User: The target is a DUF4325 domain-containing protein from Pseudomonadota: MYQIKIAKDFSRTPGGRHKRLGPASGEEFRDVLVQTLKMHPNENIEIIFDGAEGYGSSFLEEAFGGLVRLNLFPDNIIRDRLILTANSPDFETYVSETKQYIRDAISRKSIRR

The starting binder is an antibody Fv: VH: QVQLVQSGAEVKKPGSSVKVSCKASGGIVSNYIISWVRQAPGQGLEWMGWIFSKYDVDNYAQKFQGRVIITADESSNTAYMELNSLKSEDTAVYYCAKLREDDDSSSSNPFAKALDIWGQGTMVTVSS VL: DIVLTQTPLSLPVSLGDQASISCRSSQSSQPDNPAERIHWYLQKPGQSPKLLIYKASNRASGVPDRFSGSGSGTDFTLKISRVEAEDLGVYFCSQSLVLFRQTFGAGTKLELK

Modelled complex:
Amino acid sequence: MYQIKIAKDFSRTPGGRHKRLGPASGEEFRDVLVQTLKMHPNENIEIIFDGAEGYGSSFLEEAFGGLVRLNLFPDNIIRDRLILTANSPDFETYVSETKQYIRDAISRKSIRR
Amino acid sequence: QVQLVQSGAEVKKPGSSVKVSCKASGGIVSNYIISWVRQAPGQGLEWMGWIFSKYDVDNYAQKFQGRVIITADESSNTAYMELNSLKSEDTAVYYCAKLREDDDSSSSNPFAKALDIWGQGTMVTVSS
Amino acid sequence: DIVLTQTPLSLPVSLGDQASISCRSSQSSQPDNPAERIHWYLQKPGQSPKLLIYKASNRASGVPDRFSGSGSGTDFTLKISRVEAEDLGVYFCSQSLVLFRQTFGAGTKLELK
């Protein structure tokens, strides 16, 4: 299993939705997810949420909902191979919220078919 | 052990394109992240982009997005950098370099990689 | 986004002197282990850059032990315990960024008095 620790490997202070709004954006982390999935095609990818100062809803939605919207990977790859982890209760809500953004983005694709 | 050998110097006119080659020996080019860095005369180093052809991924610096194309040809074991719509400020030495392979440490930051092997550089002069 | 500031820009020395070059990163609140991202290169006259120090303090293969790197947070230092003629040239610090992006300081020219 390949691990990405958001706080250690990306940013302790994740930013807003778009790259133009500042550093460590949701769009930038979406790029990290795309490249990681491509470079590790036969592994689950664990995303560890702990240790950051917090996550904005727009960051999480763009990174993970945006990943689905790019349509670069089958929805089951995104849903099943991304393992979202919170080791502390303080971060469990972010994981739940992120899973919902993934489900919502997948659902919107099904309506458009 | 790995060596990167680049194509020779080029003189170009404004508005034209240049394609610099970077041939690997002692290793397979598709196994490396090959980065391109330029240096204008008397200036510092400027990162342009990279390719990891094994996984068909690339990344470009914002400044060069839309003007630079980085590719690799596995049959010739060669990476290429093409810069389009040349201007006089593109006069520089262009280097290819590979990212260092990490040790087997799970605690290492996956993006924290230095450029350990560099090509000899290719001077590109843009003048009318 | 991230700017590396090297000081001094020019460092005149006599052979046998100790030399010290500083590199400061503009971003103090980025990922927890910024030392892992700082590297040093030497460009001798007429040559391509050569990796000297990676991850702030690790000497690359073949680099003499008179070179040492240190630092934490935003402040990093390269030291040469006794300058030799082959050490003359321009020293660049760099920071590796997310998605294998790179940024470089402006360089420090080590030259004879």
């Amino acid at each position: 299993m390949y691990q990405i620790k958001i706080a250690k490997d990306f940013s302790r202070t994740p930013g807003g939705r778009h790259k133009r709004l500042g550093p460590a954006s949701g769009e930038e982390f979406r790029d990290v997810l795309v490249q990681t999935l491509k470079m590790h095609p036969n592994e689950n990818i664990e995303i560890i949420f702990d240790g950051a100062e917090g996550y904005g809803s727009s960051f999480l939605e763009e990174a993970f909902g945006g990943l689905v919207r790019l349509n670069l990977f089958p929805d089951n790859i995104i849903r099943d191979r991304l393992i979202l982890t919170a080791n502390s209760p303080d971060f469990e809500t972010y994981v739940s919220e992120t899973k919902q953004y993934i489900r919502d983005a997948i659902s919107r694709k099904s309506i458009r078919r | 052990q790995v060596q990167l050998v680049q194509s020779g110097a080029e003189v170009k006119k404004p508005g034209s394109s240049v394609k610099v080659s970077c041939k690997a020996s002692g290793g397979i080019v598709s196994n490396y992240i090959i980065s391109w860095v330029r240096q204008a005369p008397g200036q510092g180093l400027e990162w342009m982009g990279w390719i990891f052809s094994k996984y068909d991924v690339d990344n470009y610096a914002q400044k060069f997005q839309g003007r630079v194309i980085i590719t690799a040809d596995e049959s010739s074991n060669t990476a290429y950098m093409e810069l389009n719509s040349l201007k006089s400020e593109d006069t520089a030495v262009y280097y290819c370099a590979k990212l260092r392979e990490d040790d087997d440490s799970s605690s290492s930051n996956p993006f924290a990689k230095a450029l350990d092997i560099w090509g000899q550089g290719t001077m590109v002069t843009v003048s009318s | 986004d991230i700017v590396l500031t090297q000081t001094p820009l020019s460092l005149p020395v006599s052979l046998g002197d100790q030399a010290s070059i500083s590199c400061r990163s503009s971003q103090s609140s980025q990922p927890d282990n910024p030392a892992e991202r700082i590297h040093w290169y030497l460009q001798k006259p007429g040559q391509s850059p050569k990796l000297l120090i990676y991850k702030a303090s690790n000497r690359a293969s073949g680099v003499p032990d008179r070179f040492s790197g240190s630092g934490s947070g935003t402040d990093f230092t390269l030291k040469i315990s006794r300058v030799e003629a082959e050490d003359l040239g321009v020293y660049f610090c760099s920071q590796s960024l997310v998605l294998f992006r790179q940024t470089f300081g402006a360089g420090t020219k080590l030259e004879l008095k």

Where do they meet?

Advisor: The heavy CDR-H2 loop covers the target's helical residues Q35, K38 and M39, with light CDR-L3 alongside at D31 and V32. CDR-H3 and CDR-L1 reach the charged target residues K8, D9 and R12. Numbering runs sequentially along each chain. All structures and binding changes here are computed predictions, not laboratory measurements.

User: What does heavy F52I do?

Advisor: This design is predicted to bind more weakly. The phenylalanine rests against target M39, and with isoleucine no reliable pose emerges. A flat ring may suit methionine better than a branched chain does.

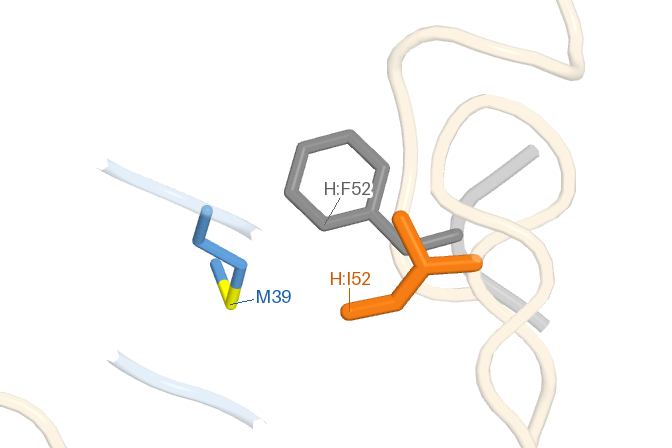
Heavy F52I beside target M39, with the old side chain gray, the new one orange and the target blue. The close-ups each come from a single predicted structure, whose polar contacts are dashed; some don't hold up in repeat predictions, and the text doesn't count them.

User: And heavy Y55L?

Advisor: Predicted binding is improved, making this the working design. Tyrosine lay against target K38 and M39, whereas leucine meets M39 and P41, a nonpolar pair that may favor its compact shape. Heavy I33 also gains contact with M39 and light F100 loses it, among other shifts.

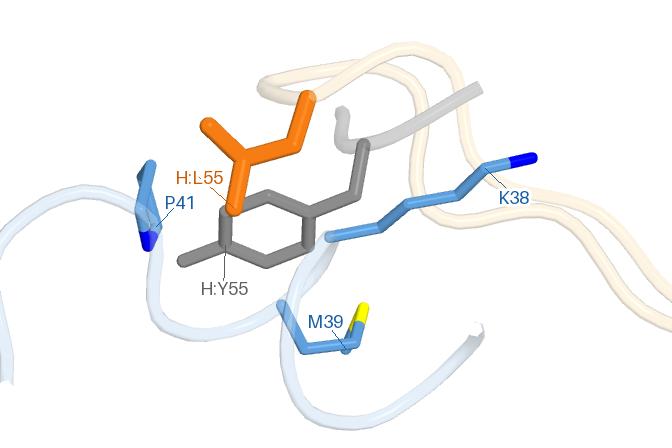
Heavy Y55L with target K38, M39 and P41.

User: What about light R37K?

Advisor: It brings a large predicted loss. The CDR-L1 arginine hydrogen-bonds to the target backbone at K8 and D9, and the lysine design cannot be placed with confidence. The charge is preserved, so arginine's reach and forked donor group probably matter.

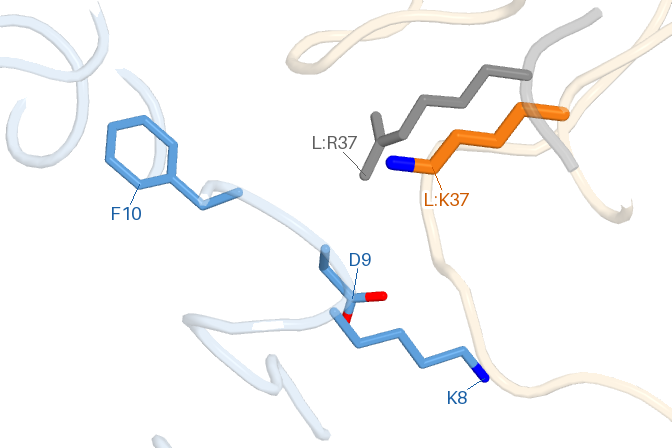
Light R37K with target K8, D9 and F10.

User: How does heavy F52W fare?

Advisor: The modelled interaction gets much weaker, leaving no dependable pose. Since both isoleucine and the larger tryptophan fall short, the space beside target M39 seems to favor phenylalanine's particular size and shape.

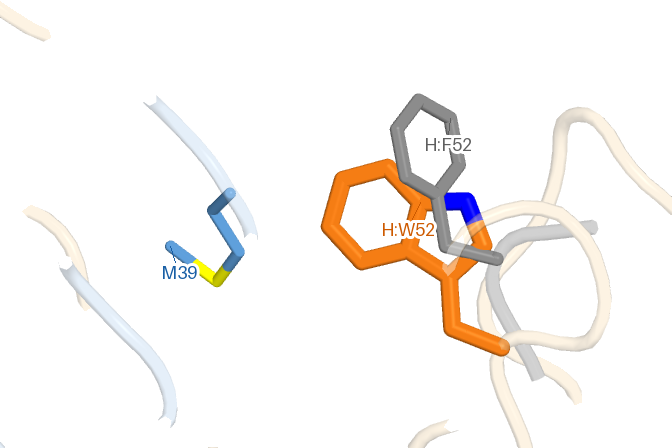
Heavy F52W beside target M39.

User: What happens with light D32E?

Advisor: It is predicted to bind more tightly and joins the working design. Glutamate keeps the backbone hydrogen bond to target A7 and the packing against A7, K8 and R12, but its salt bridge goes to K5 instead of R12. The extra methylene plausibly brings that lysine within reach.

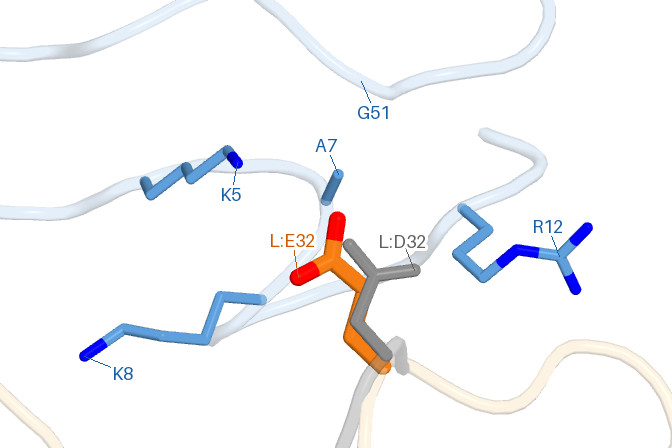
Light D32E with target K5, A7, K8 and R12.

User: And light V98P?

Advisor: Predicted binding is sharply reduced. This CDR-L3 valine sits against target F10 and V32, while the proline design has no trustworthy pose. Proline restricts the backbone and removes its amide hydrogen, which could distort the loop.

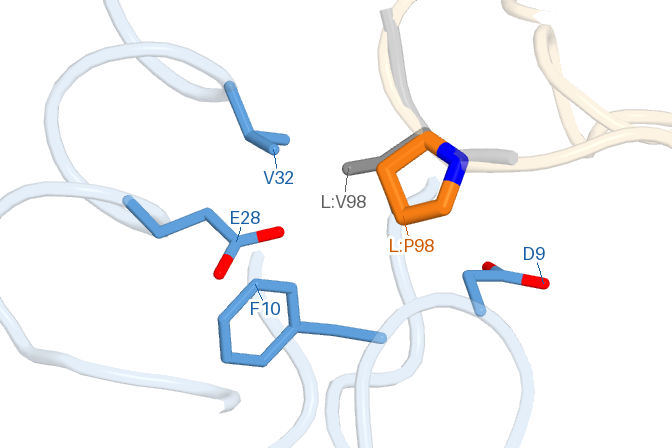
Light V98P with target D9, F10, E28 and V32.

User: What does light E32F do?

Advisor: The swap is predicted to be strongly deleterious. Phenylalanine only grazes target K8, giving up the K5 salt bridge and the A7 backbone bond. Light E36 gains a salt bridge to K8, but an uncharged ring appears poorly matched to this basic patch.

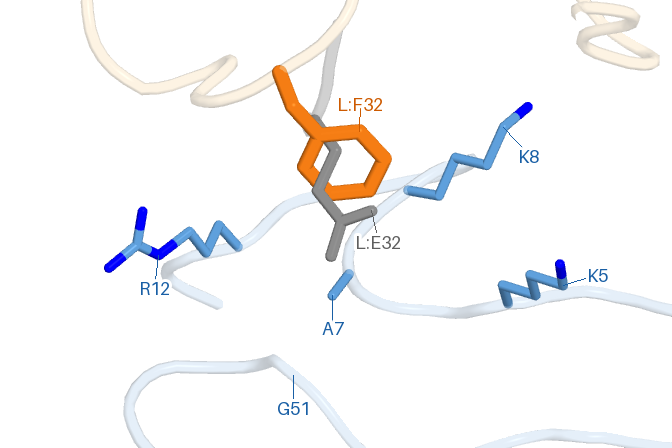
Light E32F with target K5, A7, K8 and R12.

User: How about heavy I33Y?

Advisor: This design is predicted to bind far more weakly. The CDR-H1 isoleucine touches target M39, as do heavy F52 and L55. Tyrosine might overcrowd that cluster, though there is no reliable pose to show it.

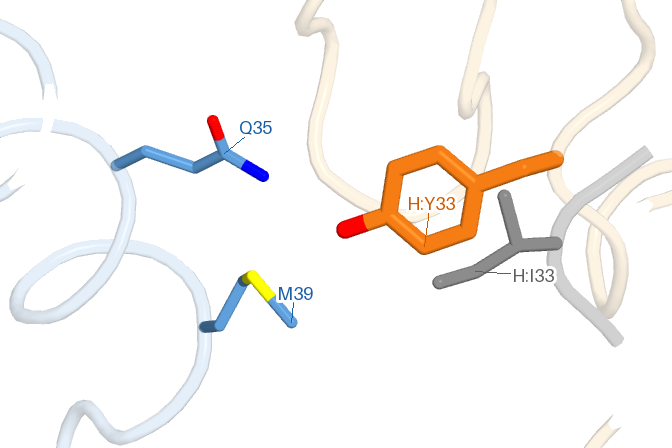
Heavy I33Y with target Q35 and M39.

User: And heavy P110K?

Advisor: That is a predicted gain, carried into the working design. Lysine retains proline's contacts with target Y2 and D9 and adds a hydrogen bond from its own backbone to D9. No salt bridge appears, so the benefit may come from the amide hydrogen that proline lacks. Heavy S108 and light R37 lose their bonds to target K8.

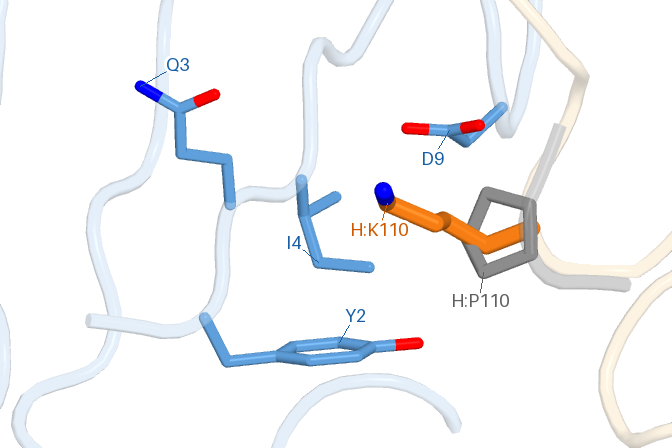
Heavy P110K with target Y2, Q3, I4 and D9.

User: What about light V98I?

Advisor: The modelled interaction gets weaker. Isoleucine meets target F10, E28 and V32 just as valine does. However, heavy I33 leaves target M39, and heavy N109 and K110 lose their bonds to K8 and D9, although light R37 regains its K8 bond. The added bulk may nudge the heavy chain out of position.

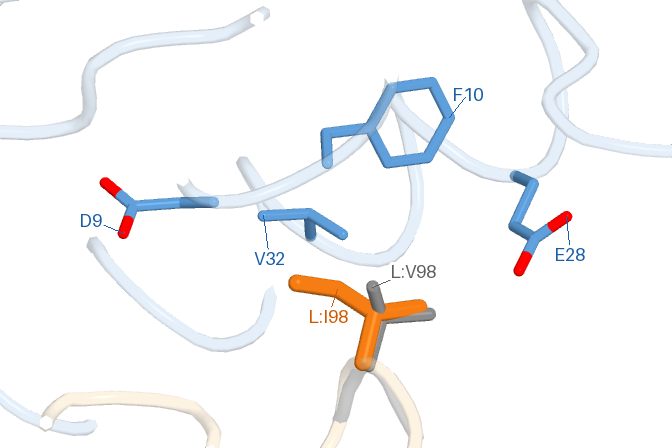
Light V98I with target D9, F10, E28 and V32.

User: What comes of light L99Q?

Advisor: Predicted binding drops steeply. Leucine lies along the target helix at D31, V32 and Q35, and with glutamine the pose is uncertain. A polar amide is probably a poor cover for V32.

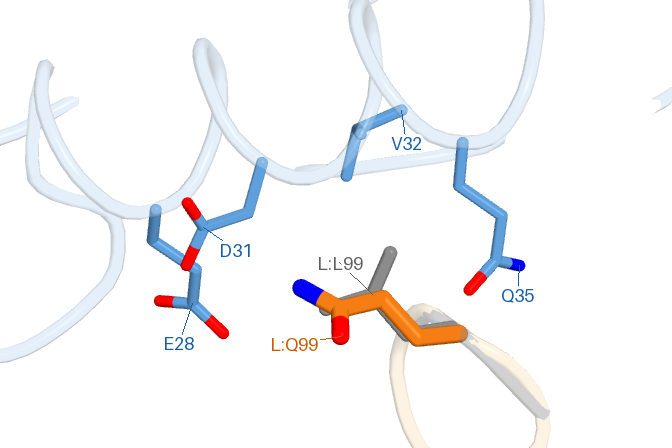
Light L99Q, laid onto the earlier design's pose, with target E28, D31, V32 and Q35.

User: And light E32Y?

Advisor: It gives a predicted loss. Tyrosine leaves glutamate's partners, target K5, A7, K8 and R12, and hydrogen-bonds to E28 and the A24 backbone instead. Light S29 also loses contacts with target S11, T13 and P23. The hydroxyl may explain why this costs less than phenylalanine, but neither ring replaces the acid.

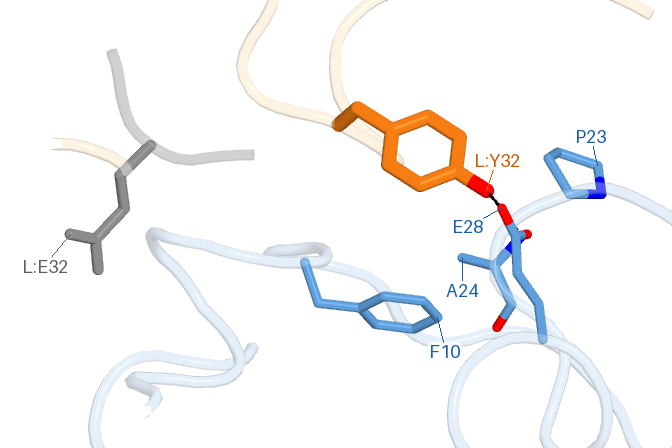
Light E32Y, with the old binder laid onto the new pose, near target F10, P23, A24 and E28.

User: How does heavy F111Y turn out?

Advisor: Predicted binding is reduced. Phenylalanine presses against target D9 and V32, whereas tyrosine only brushes them, Q35 and T36. Heavy N59 gains a bond to Q35, but heavy I33 loses M39. The hydroxyl may keep the ring from settling.

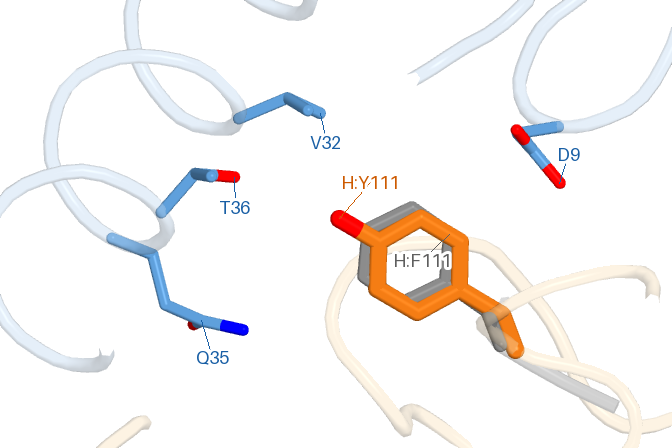
Heavy F111Y with target D9, V32, Q35 and T36.

User: What about heavy N109F?

Advisor: The modelled interaction becomes far weaker. Asparagine's hydrogen bond to the target K8 backbone gives way to packing against K8 and D9. Heavy K110 also loses its hold on D9, and light E32 its bridge to K5, suggesting that the small polar residue helps align both loops.

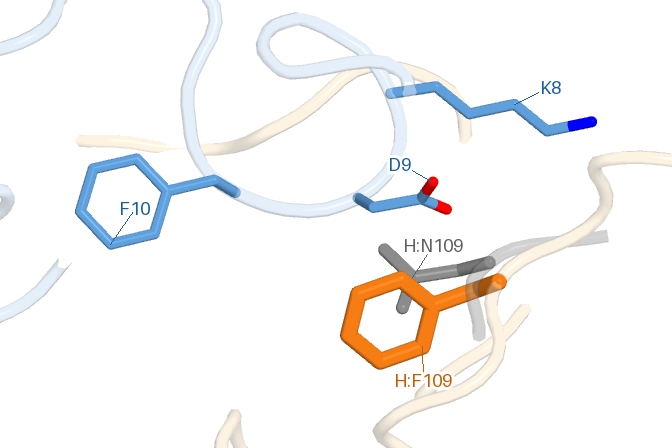
Heavy N109F with target K8, D9 and F10.

User: And light S29N?

Advisor: The swap is predicted to be neutral, so the working design keeps serine. Both residues hydrogen-bond with target S11 and T13 and touch P23, which may make them interchangeable. Asparagine's added contact with A24 brings no evident benefit.

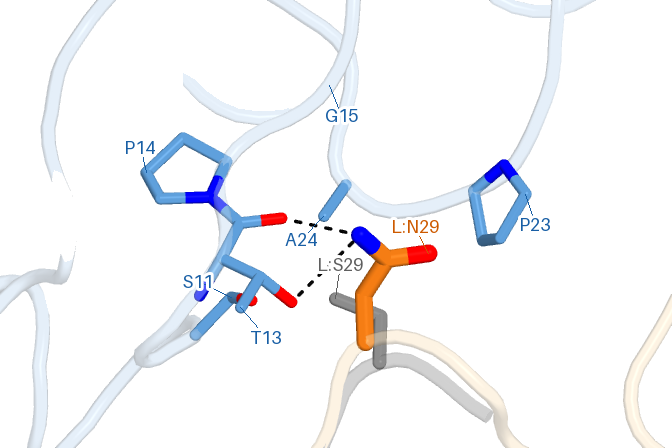
Light S29N with target S11, T13, P23 and A24.

User: What does light P31G do?

Advisor: It is predicted to bind more weakly. Both residues merely skim target A7, K8, F10, S11 and R12, so their own contacts do not explain it. Light S29 loses contacts with S11, T13 and P23, perhaps because glycine loosens a loop that proline braced.

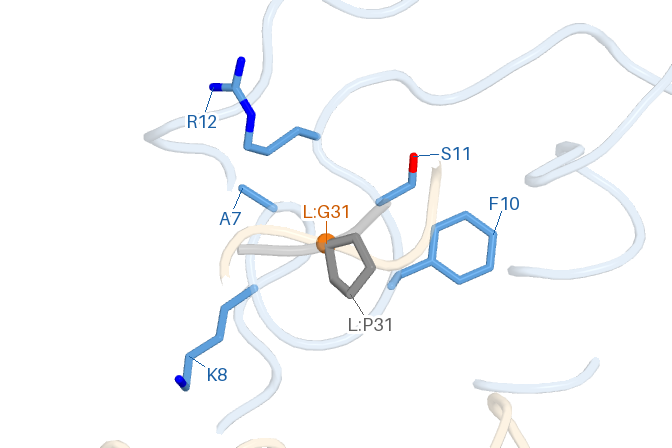
Light P31G with target A7, K8, F10, S11 and R12.

User: Which design is best overall?

Advisor: The one combining heavy Y55L/P110K with light D32E. It is predicted to bind far more tightly than the start, with a confidently modelled interface.

Its sequence is: VH: QVQLVQSGAEVKKPGSSVKVSCKASGGIVSNYIISWVRQAPGQGLEWMGWIFSKLDVDNYAQKFQGRVIITADESSNTAYMELNSLKSEDTAVYYCAKLREDDDSSSSNKFAKALDIWGQGTMVTVSS VL: DIVLTQTPLSLPVSLGDQASISCRSSQSSQPENPAERIHWYLQKPGQSPKLLIYKASNRASGVPDRFSGSGSGTDFTLKISRVEAEDLGVYFCSQSLVLFRQTFGAGTKLELK

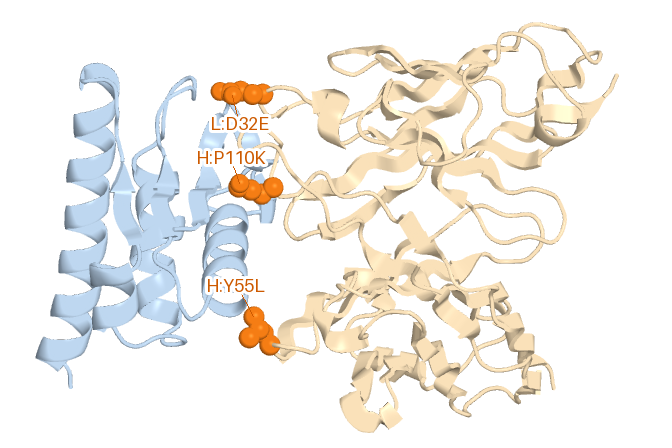
The final complex, with the target pale blue, the binder pale orange and the changed side chains as orange spheres.

User: What does this target want from a binder?

Advisor: The predictions favor closely fitted nonpolar side chains along the helix: heavy I33, F52 and L55 around target M39, and heavy F111 with light V98 and L99 around target V32.

From target K5 to T13, they favor polar partners. These are glutamate at light 32 to reach K5, arginine at light 37 and asparagine at heavy 109 to bond with the target backbone, and serine or asparagine at light 29. Lysine suits heavy 110, possibly through its backbone, while proline at light 31 seems to support its loop.

They disfavor extra bulk or polarity in the nonpolar clusters, isoleucine at heavy 52, aromatic rings at light 32 or heavy 109, lysine at light 37, proline at light 98 and glycine at light 31.